User: A histidine on one of the target's helices meets both chains of this antibody Fv. The target is a Zetaproteobacteria protein with a calcium/calmodulin-dependent protein kinase II association domain.

Target: MRYILLLVALFFSACTDLDKSQIDELLDQRNASISQKNIETYTDLLSQSYLDNAGHEAIKSMQHIFATFEKIEMVSRDRRIQINGKNHAICEQTYVLKVFSDNEWRKMVKREQLKFERENGHWKISSGL

Starting antibody: VH: EVKLQESGPSLVKPSQTLSLTCSVTGDLFLTDDWSWIRQFPGNRLEYMGFVNNGGSSTYNPSLKSRISITRDTSKNQYYLDLNSVTTEDTAVYYCANEDLDYWGQGTTVTVSS VL: DIELTQSPATLSVTPGNSVSISCRASQSLTAPLGFSGLFWYQQKSHESPRLLIKYALFRESGIPSRFSGSGSGTDFTLSINSVETEDLAVYFCQQSKSSPLTFGGGTKLEIK

Predicted structure:
């Protein structure tokens, strides 16, 4: 009985670690898509539920932001990922956004909360954008 | 250098259609969406709508039943038609790009009998 | 429609002094990545509007550094440090968060 409980605990820890690693990678892809101004990759990270509600307006806004600033660099730090069951998660993180406009770099630092849903086996950003 | 020039009548009678042309010169206009904005006596600005690169138009709902914005890509011209005008349509009419950072000089249109 | 309320309606200032113009939105103008879809324009007499500030914070190319923008959410400010006589104009805020695009009622800056 003790060994069965230890194996079950290790299995749950490994599943949670994988989910956190997948969300971590998704957020790195988000940072890269913004830094590269890749609207297609950015859109692919969003859940269908988000796209059906506010996503078209948000995508249009993001396209305009990409067109407005000559260069964009985005990184994030202090990620705190919480897995809420099989299909839901939350991340709080700080992002550092640098934009180049009027021959100067300007820095914005924001704390954000993002929510995630699993769609067809893949994590997607579902709110907080 | 991008340059925008509005042209059309300065006086239109009530109930008629107001028709304006925006002529665009320069190399940047082929991919832009083009907007019409008007400014009433007393300085109030109203965004009227735009036409995109593919020829689809989006209008301010307050004008949707009366407005048409179109383009002729071969001439680099953009058109505003406003039907059934009243004296309340008296304004300075501007064309501008989608980002509203290039504006024409504006053309004054008076609606009066 | 998102309403933009500017204050004051008229401002008088002695050259060399600084002024602030307020714009309040009826709804949040927050766009992706924490940008605010708020823009500032200058319109001199008998001229078309001239873009000054993009996304609340960022000067358009060629705009003097005495112009700056601040704010987020619903409350925004255009600041003009060390006002010059050429700054005589009407100033407008404009939002691009939601269709239709809307403008504030304007603030007339007068030079004493």

How should I read the results?

Expert: Every structure and change in binding here is predicted, not measured. HC and LC mark the antibody's heavy and light chains, each numbered sequentially. Each round is compared with the parent, the best design so far.

User: Characterise the binding outcome of LC Phe35Tyr/Lys97Met.

Expert: Severely impaired predicted binding, with no reliable pose. In the parent, LC Phe35 in CDR-L1 rests against target Ile65, Phe69, Leu97 and Met108, while LC Lys97 only grazes target Glu57. A hydroxyl may suit that greasy pocket poorly, though either mutation could be responsible.

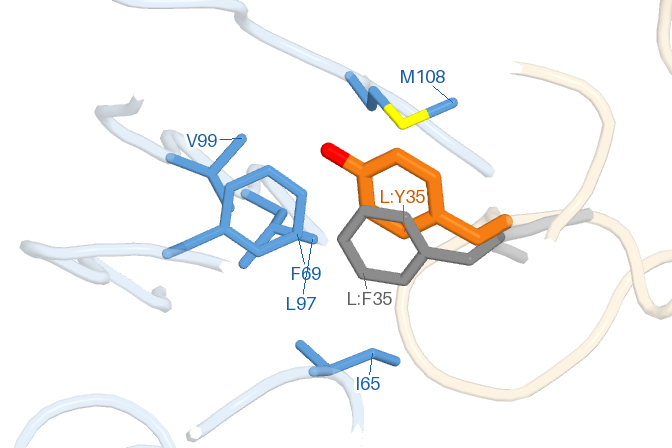
LC Phe35Tyr near target Ile65, Phe69, Leu97 and Met108, with the old side chain gray, the new one orange and target residues blue. Only one of the repeated predictions is pictured each time, with dashes for its possible hydrogen bonds; the description keeps to bonds found in a majority of the models.

User: Does LC Gly34Asn/Tyr55Arg weaken or strengthen the grip?

Expert: Neither; the predicted grip is essentially unchanged. LC Asn34 gains packing against target Lys110. In CDR-L2, LC Arg55 keeps the tyrosine's contacts with target His64 and Ile65 but loses Thr68 and Phe69, and HC Asp99 loses its hydrogen bond to His64. Gains and losses may cancel. The parent stays.

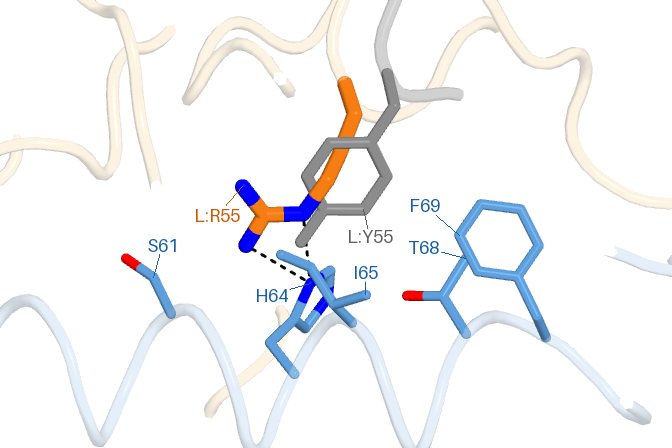
LC Tyr55Arg near target His64, Ile65, Thr68 and Phe69.

User: Rate LC Phe35Trp: helps, hurts or neutral?

Expert: It hurts badly in the prediction, leaving no dependable pose. Tryptophan is still aromatic, but it is bulkier and carries a polar NH, so the pocket around phenylalanine probably has little tolerance for added size or polarity.

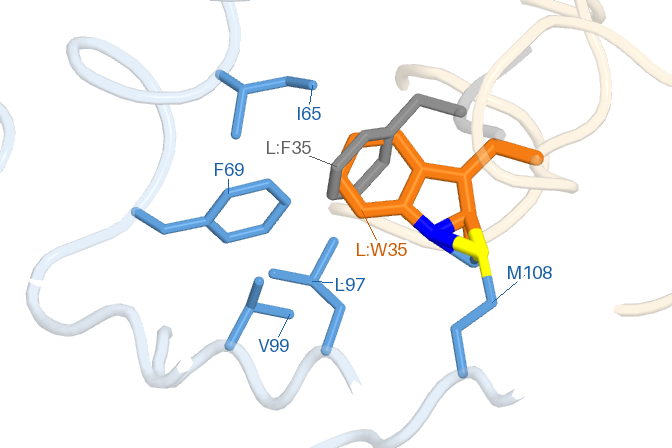
LC Phe35Trp near target Ile65, Phe69, Leu97 and Met108.

User: What does LC Leu33Tyr/Phe35Tyr do to binding?

Expert: Decline, predicted to be steep, with no trustworthy pose. LC Leu33 ordinarily nestles among target Ile34, Met62, Met74 and Leu97, its backbone hydrogen-bonding to Tyr95. Two larger, more polar side chains may crowd this hydrophobic surface, but their effects cannot be separated.

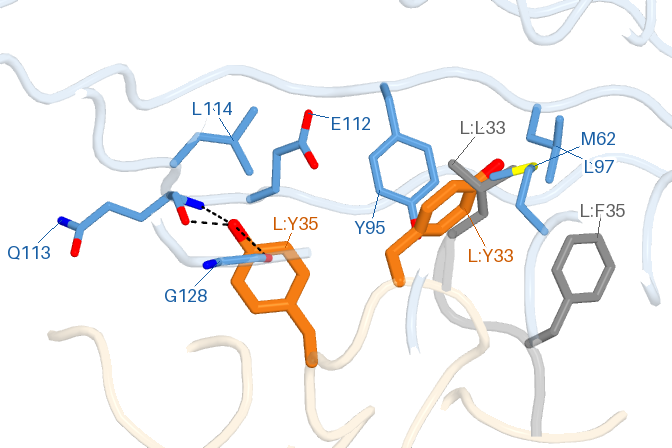
LC Leu33Tyr/Phe35Tyr near target Met62, Tyr95, Leu97 and Leu114.

User: Rank LC Tyr55Val/Ser98His against the parent.

Expert: The parent is predicted to bind far more strongly; the variant cannot be placed with confidence. Valine cannot make the side-chain hydrogen bond to target His64 that tyrosine and arginine both make, which may matter. However, LC Ser98 brushes target Glu57, and a bulkier histidine there could also interfere.

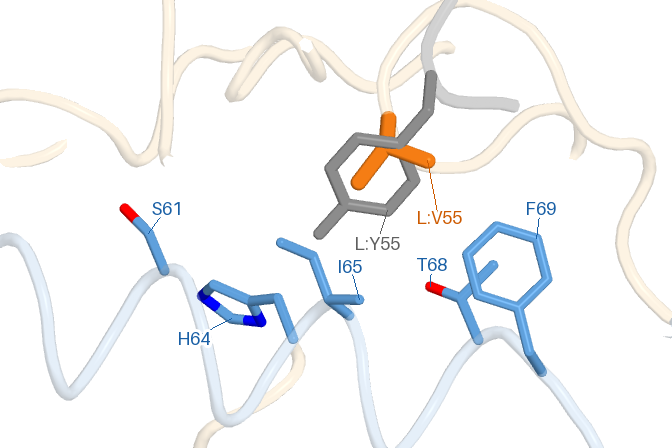
LC Tyr55Val near target His64, Ile65, Thr68 and Phe69.

User: Would LC Leu33Arg/Lys54Asn tighten or loosen the grip?

Expert: Loosen it greatly, by prediction, and no convincing pose emerges. Arginine brings a charge to LC Leu33's hydrophobic seat. The framework residue LC Lys54 lies against target Thr68 and hydrogen-bonds to Ser101, which a shorter asparagine might not reach. Either could be costly.

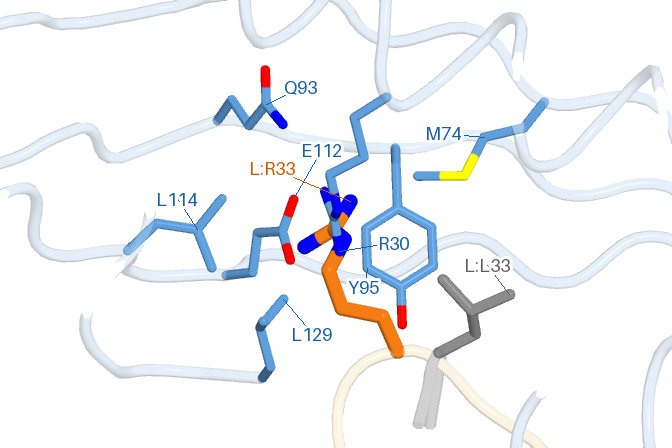
LC Leu33Arg, laid onto the parent's pose, near target Arg30, Met74 and Tyr95.

User: What is the binding outcome of LC Phe35Tyr/Lys97Asn?

Expert: Heavily impaired predicted binding, without a settled pose. LC Lys97 has little contact to lose, and every variant so far with LC Tyr35 fares alike, which casts suspicion on the tyrosine without isolating it.

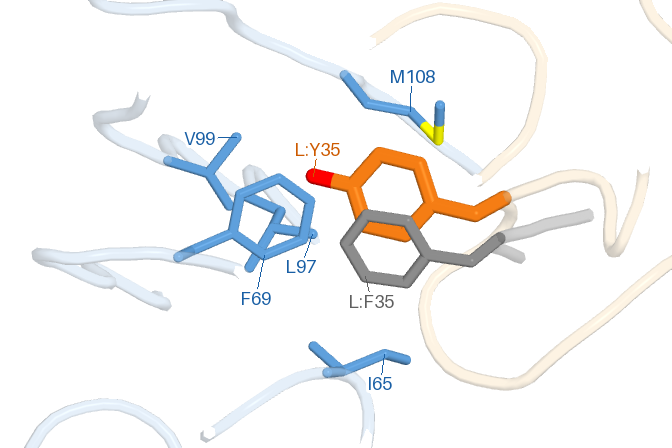
LC Phe35Tyr near target Ile65, Phe69, Val99 and Met108.

User: Does LC Gly34Asp/Ser99Glu weaken or strengthen the grip?

Expert: It strengthens the predicted grip, and this becomes the parent. LC Gly34 hardly meets the target, and LC Ser99 in CDR-L3 has no lasting contact. Now LC Asp34 forms a salt bridge with target Lys110, and LC Glu99 with Lys60. LC Lys97 also pairs with target Glu57, and LC Leu33 adds packing against Tyr95. Matching charges plausibly helps, though the mutations share the credit.

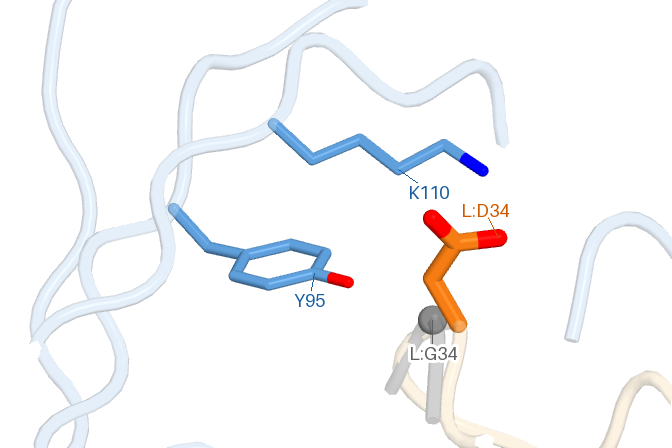
LC Gly34Asp near target Tyr95 and Lys110.

User: Does LC Leu33Gly/Phe58Asp help, hurt or do nothing?

Expert: It is predicted to hurt greatly, with no credible pose. Glycine removes the side chain that fills LC Leu33's seat. LC Phe58 covers target Phe69, Val99 and Arg106; aspartate might suit the arginine, but hardly the other two. Losing hydrophobic packing at either site could explain it.

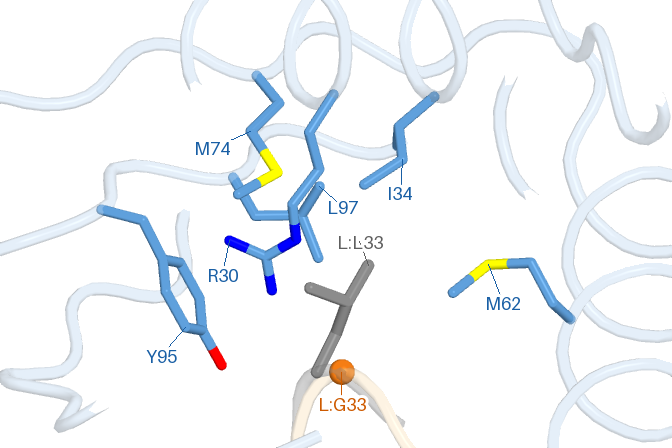
LC Leu33Gly, laid onto the parent's pose, near target Ile34, Met62, Met74 and Leu97.

User: Give me a word for the effect of HC Asp99Phe.

Expert: Improvement, as predicted, so it carries forward. This CDR-H3 position trades a hydrogen bond to target His64 for packing against His64 and Ala67. Covering the helix with a ring seems worth more than the polar contact.

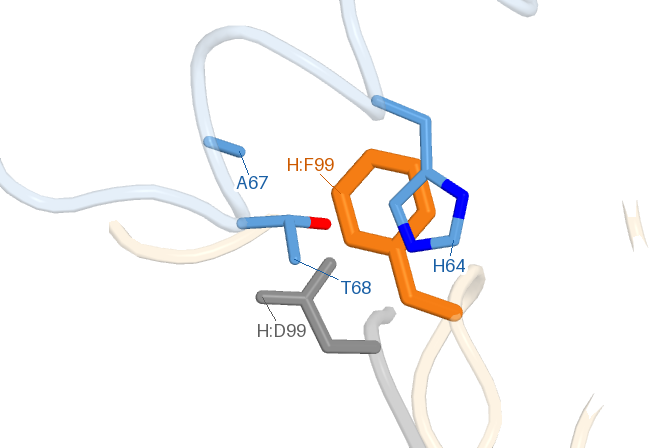
HC Asp99Phe near target His64, Ala67 and Thr68.

User: Which binds more strongly, LC Asp34Gly or the parent?

Expert: The parent, in the prediction. Restoring glycine removes the packing and salt bridge with target Lys110, leaving only glancing contacts. This single mutation shows that the aspartate contributes in its own right, so it stays.

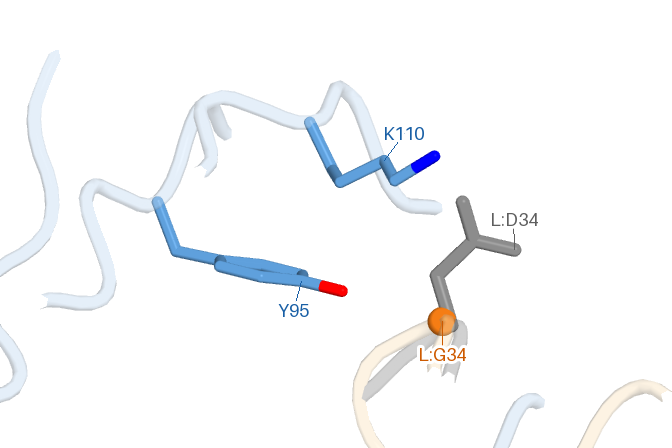
LC Asp34Gly near target Tyr95 and Lys110.

User: Would LC Leu57Ala/Arg59Leu tighten or loosen the grip?

Expert: Tighten it, as modelled, making this the parent. LC Ala57 keeps the backbone hydrogen bond to target Arg106, which needs no particular side chain. LC Leu59 gives up the arginine's salt bridge with target Asp102 and only skims the surface, and LC Glu99 loses its bridge to Lys60. The contacts do not explain the gain.

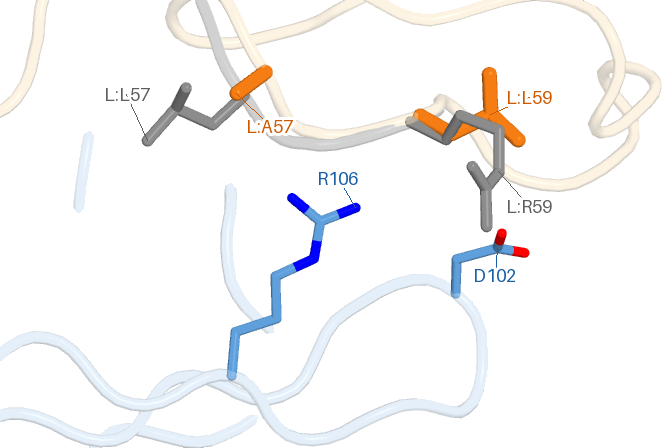
LC Leu57Ala/Arg59Leu near target Asp102 and Arg106.

User: Characterise the outcome of HC Glu98Asp.

Expert: Impaired predicted binding, so the glutamate stays. Both acids at this CDR-H3 position form a salt bridge with target Lys60, and LC Glu99 even regains its own. The shorter side chain may give poorer geometry, but the contacts alone offer no explanation.

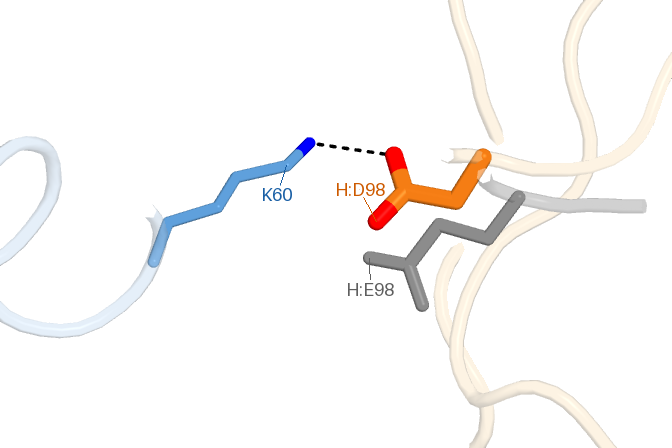
HC Glu98Asp near target Lys60.

User: Does LC Phe35Tyr alone weaken or strengthen the grip?

Expert: It sharply weakens the predicted grip, leaving no reliable pose. One added hydroxyl is enough. Together with the tryptophan result, this suggests a snug, nonpolar pocket between target Ile65, Phe69, Leu97 and Met108.

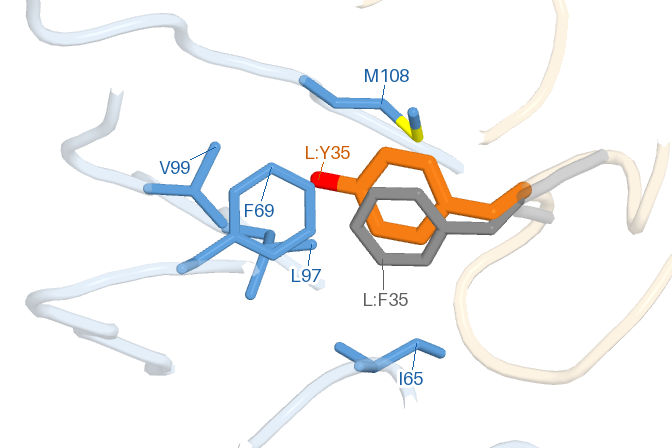
LC Phe35Tyr near target Ile65, Phe69, Leu97 and Met108.

User: Which design comes out best overall?

Expert: The one carrying HC Asp99Phe and LC Gly34Asp/Leu57Ala/Arg59Leu/Ser99Glu. It is predicted to bind far better than the starting antibody, with a confidently modelled interface.

Final design: VH: EVKLQESGPSLVKPSQTLSLTCSVTGDLFLTDDWSWIRQFPGNRLEYMGFVNNGGSSTYNPSLKSRISITRDTSKNQYYLDLNSVTTEDTAVYYCANEFLDYWGQGTTVTVSS VL: DIELTQSPATLSVTPGNSVSISCRASQSLTAPLDFSGLFWYQQKSHESPRLLIKYAAFLESGIPSRFSGSGSGTDFTLSINSVETEDLAVYFCQQSKSEPLTFGGGTKLEIK

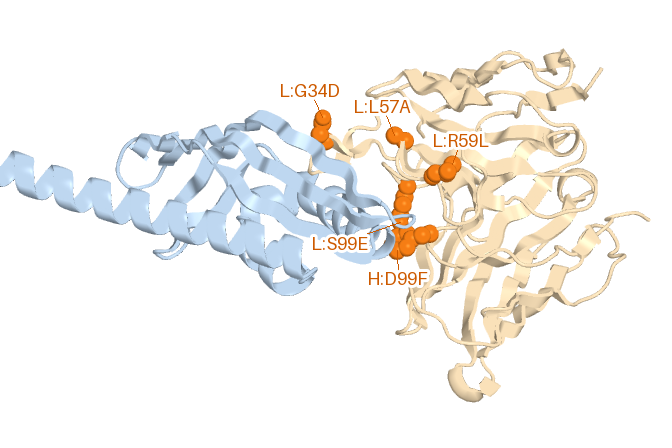
The final complex, with the target pale blue, the antibody pale orange and side chains that differ from the start as orange spheres.

User: So what does this target want from a binder?

Expert: The predictions favor a hydrophobic core: LC Phe35 in the pocket by target Ile65 and Phe69, LC Leu33 against Met62 and Met74, and LC Phe58 over Val99. The evidence is firmest for LC Phe35, since the others change only in pairs.

Around target His64, they favor a ring at HC position 99 and apparently a long hydrogen-bonding side chain at LC position 55. The target's lysines suit acids, with LC Asp34 facing Lys110 and HC Glu98 facing Lys60, while the salt bridge to Asp102 looks dispensable.

They disfavor tyrosine or tryptophan at LC position 35, removing LC Asp34, shortening HC Glu98 and, less certainly, making LC Leu33 bulky, charged or tiny.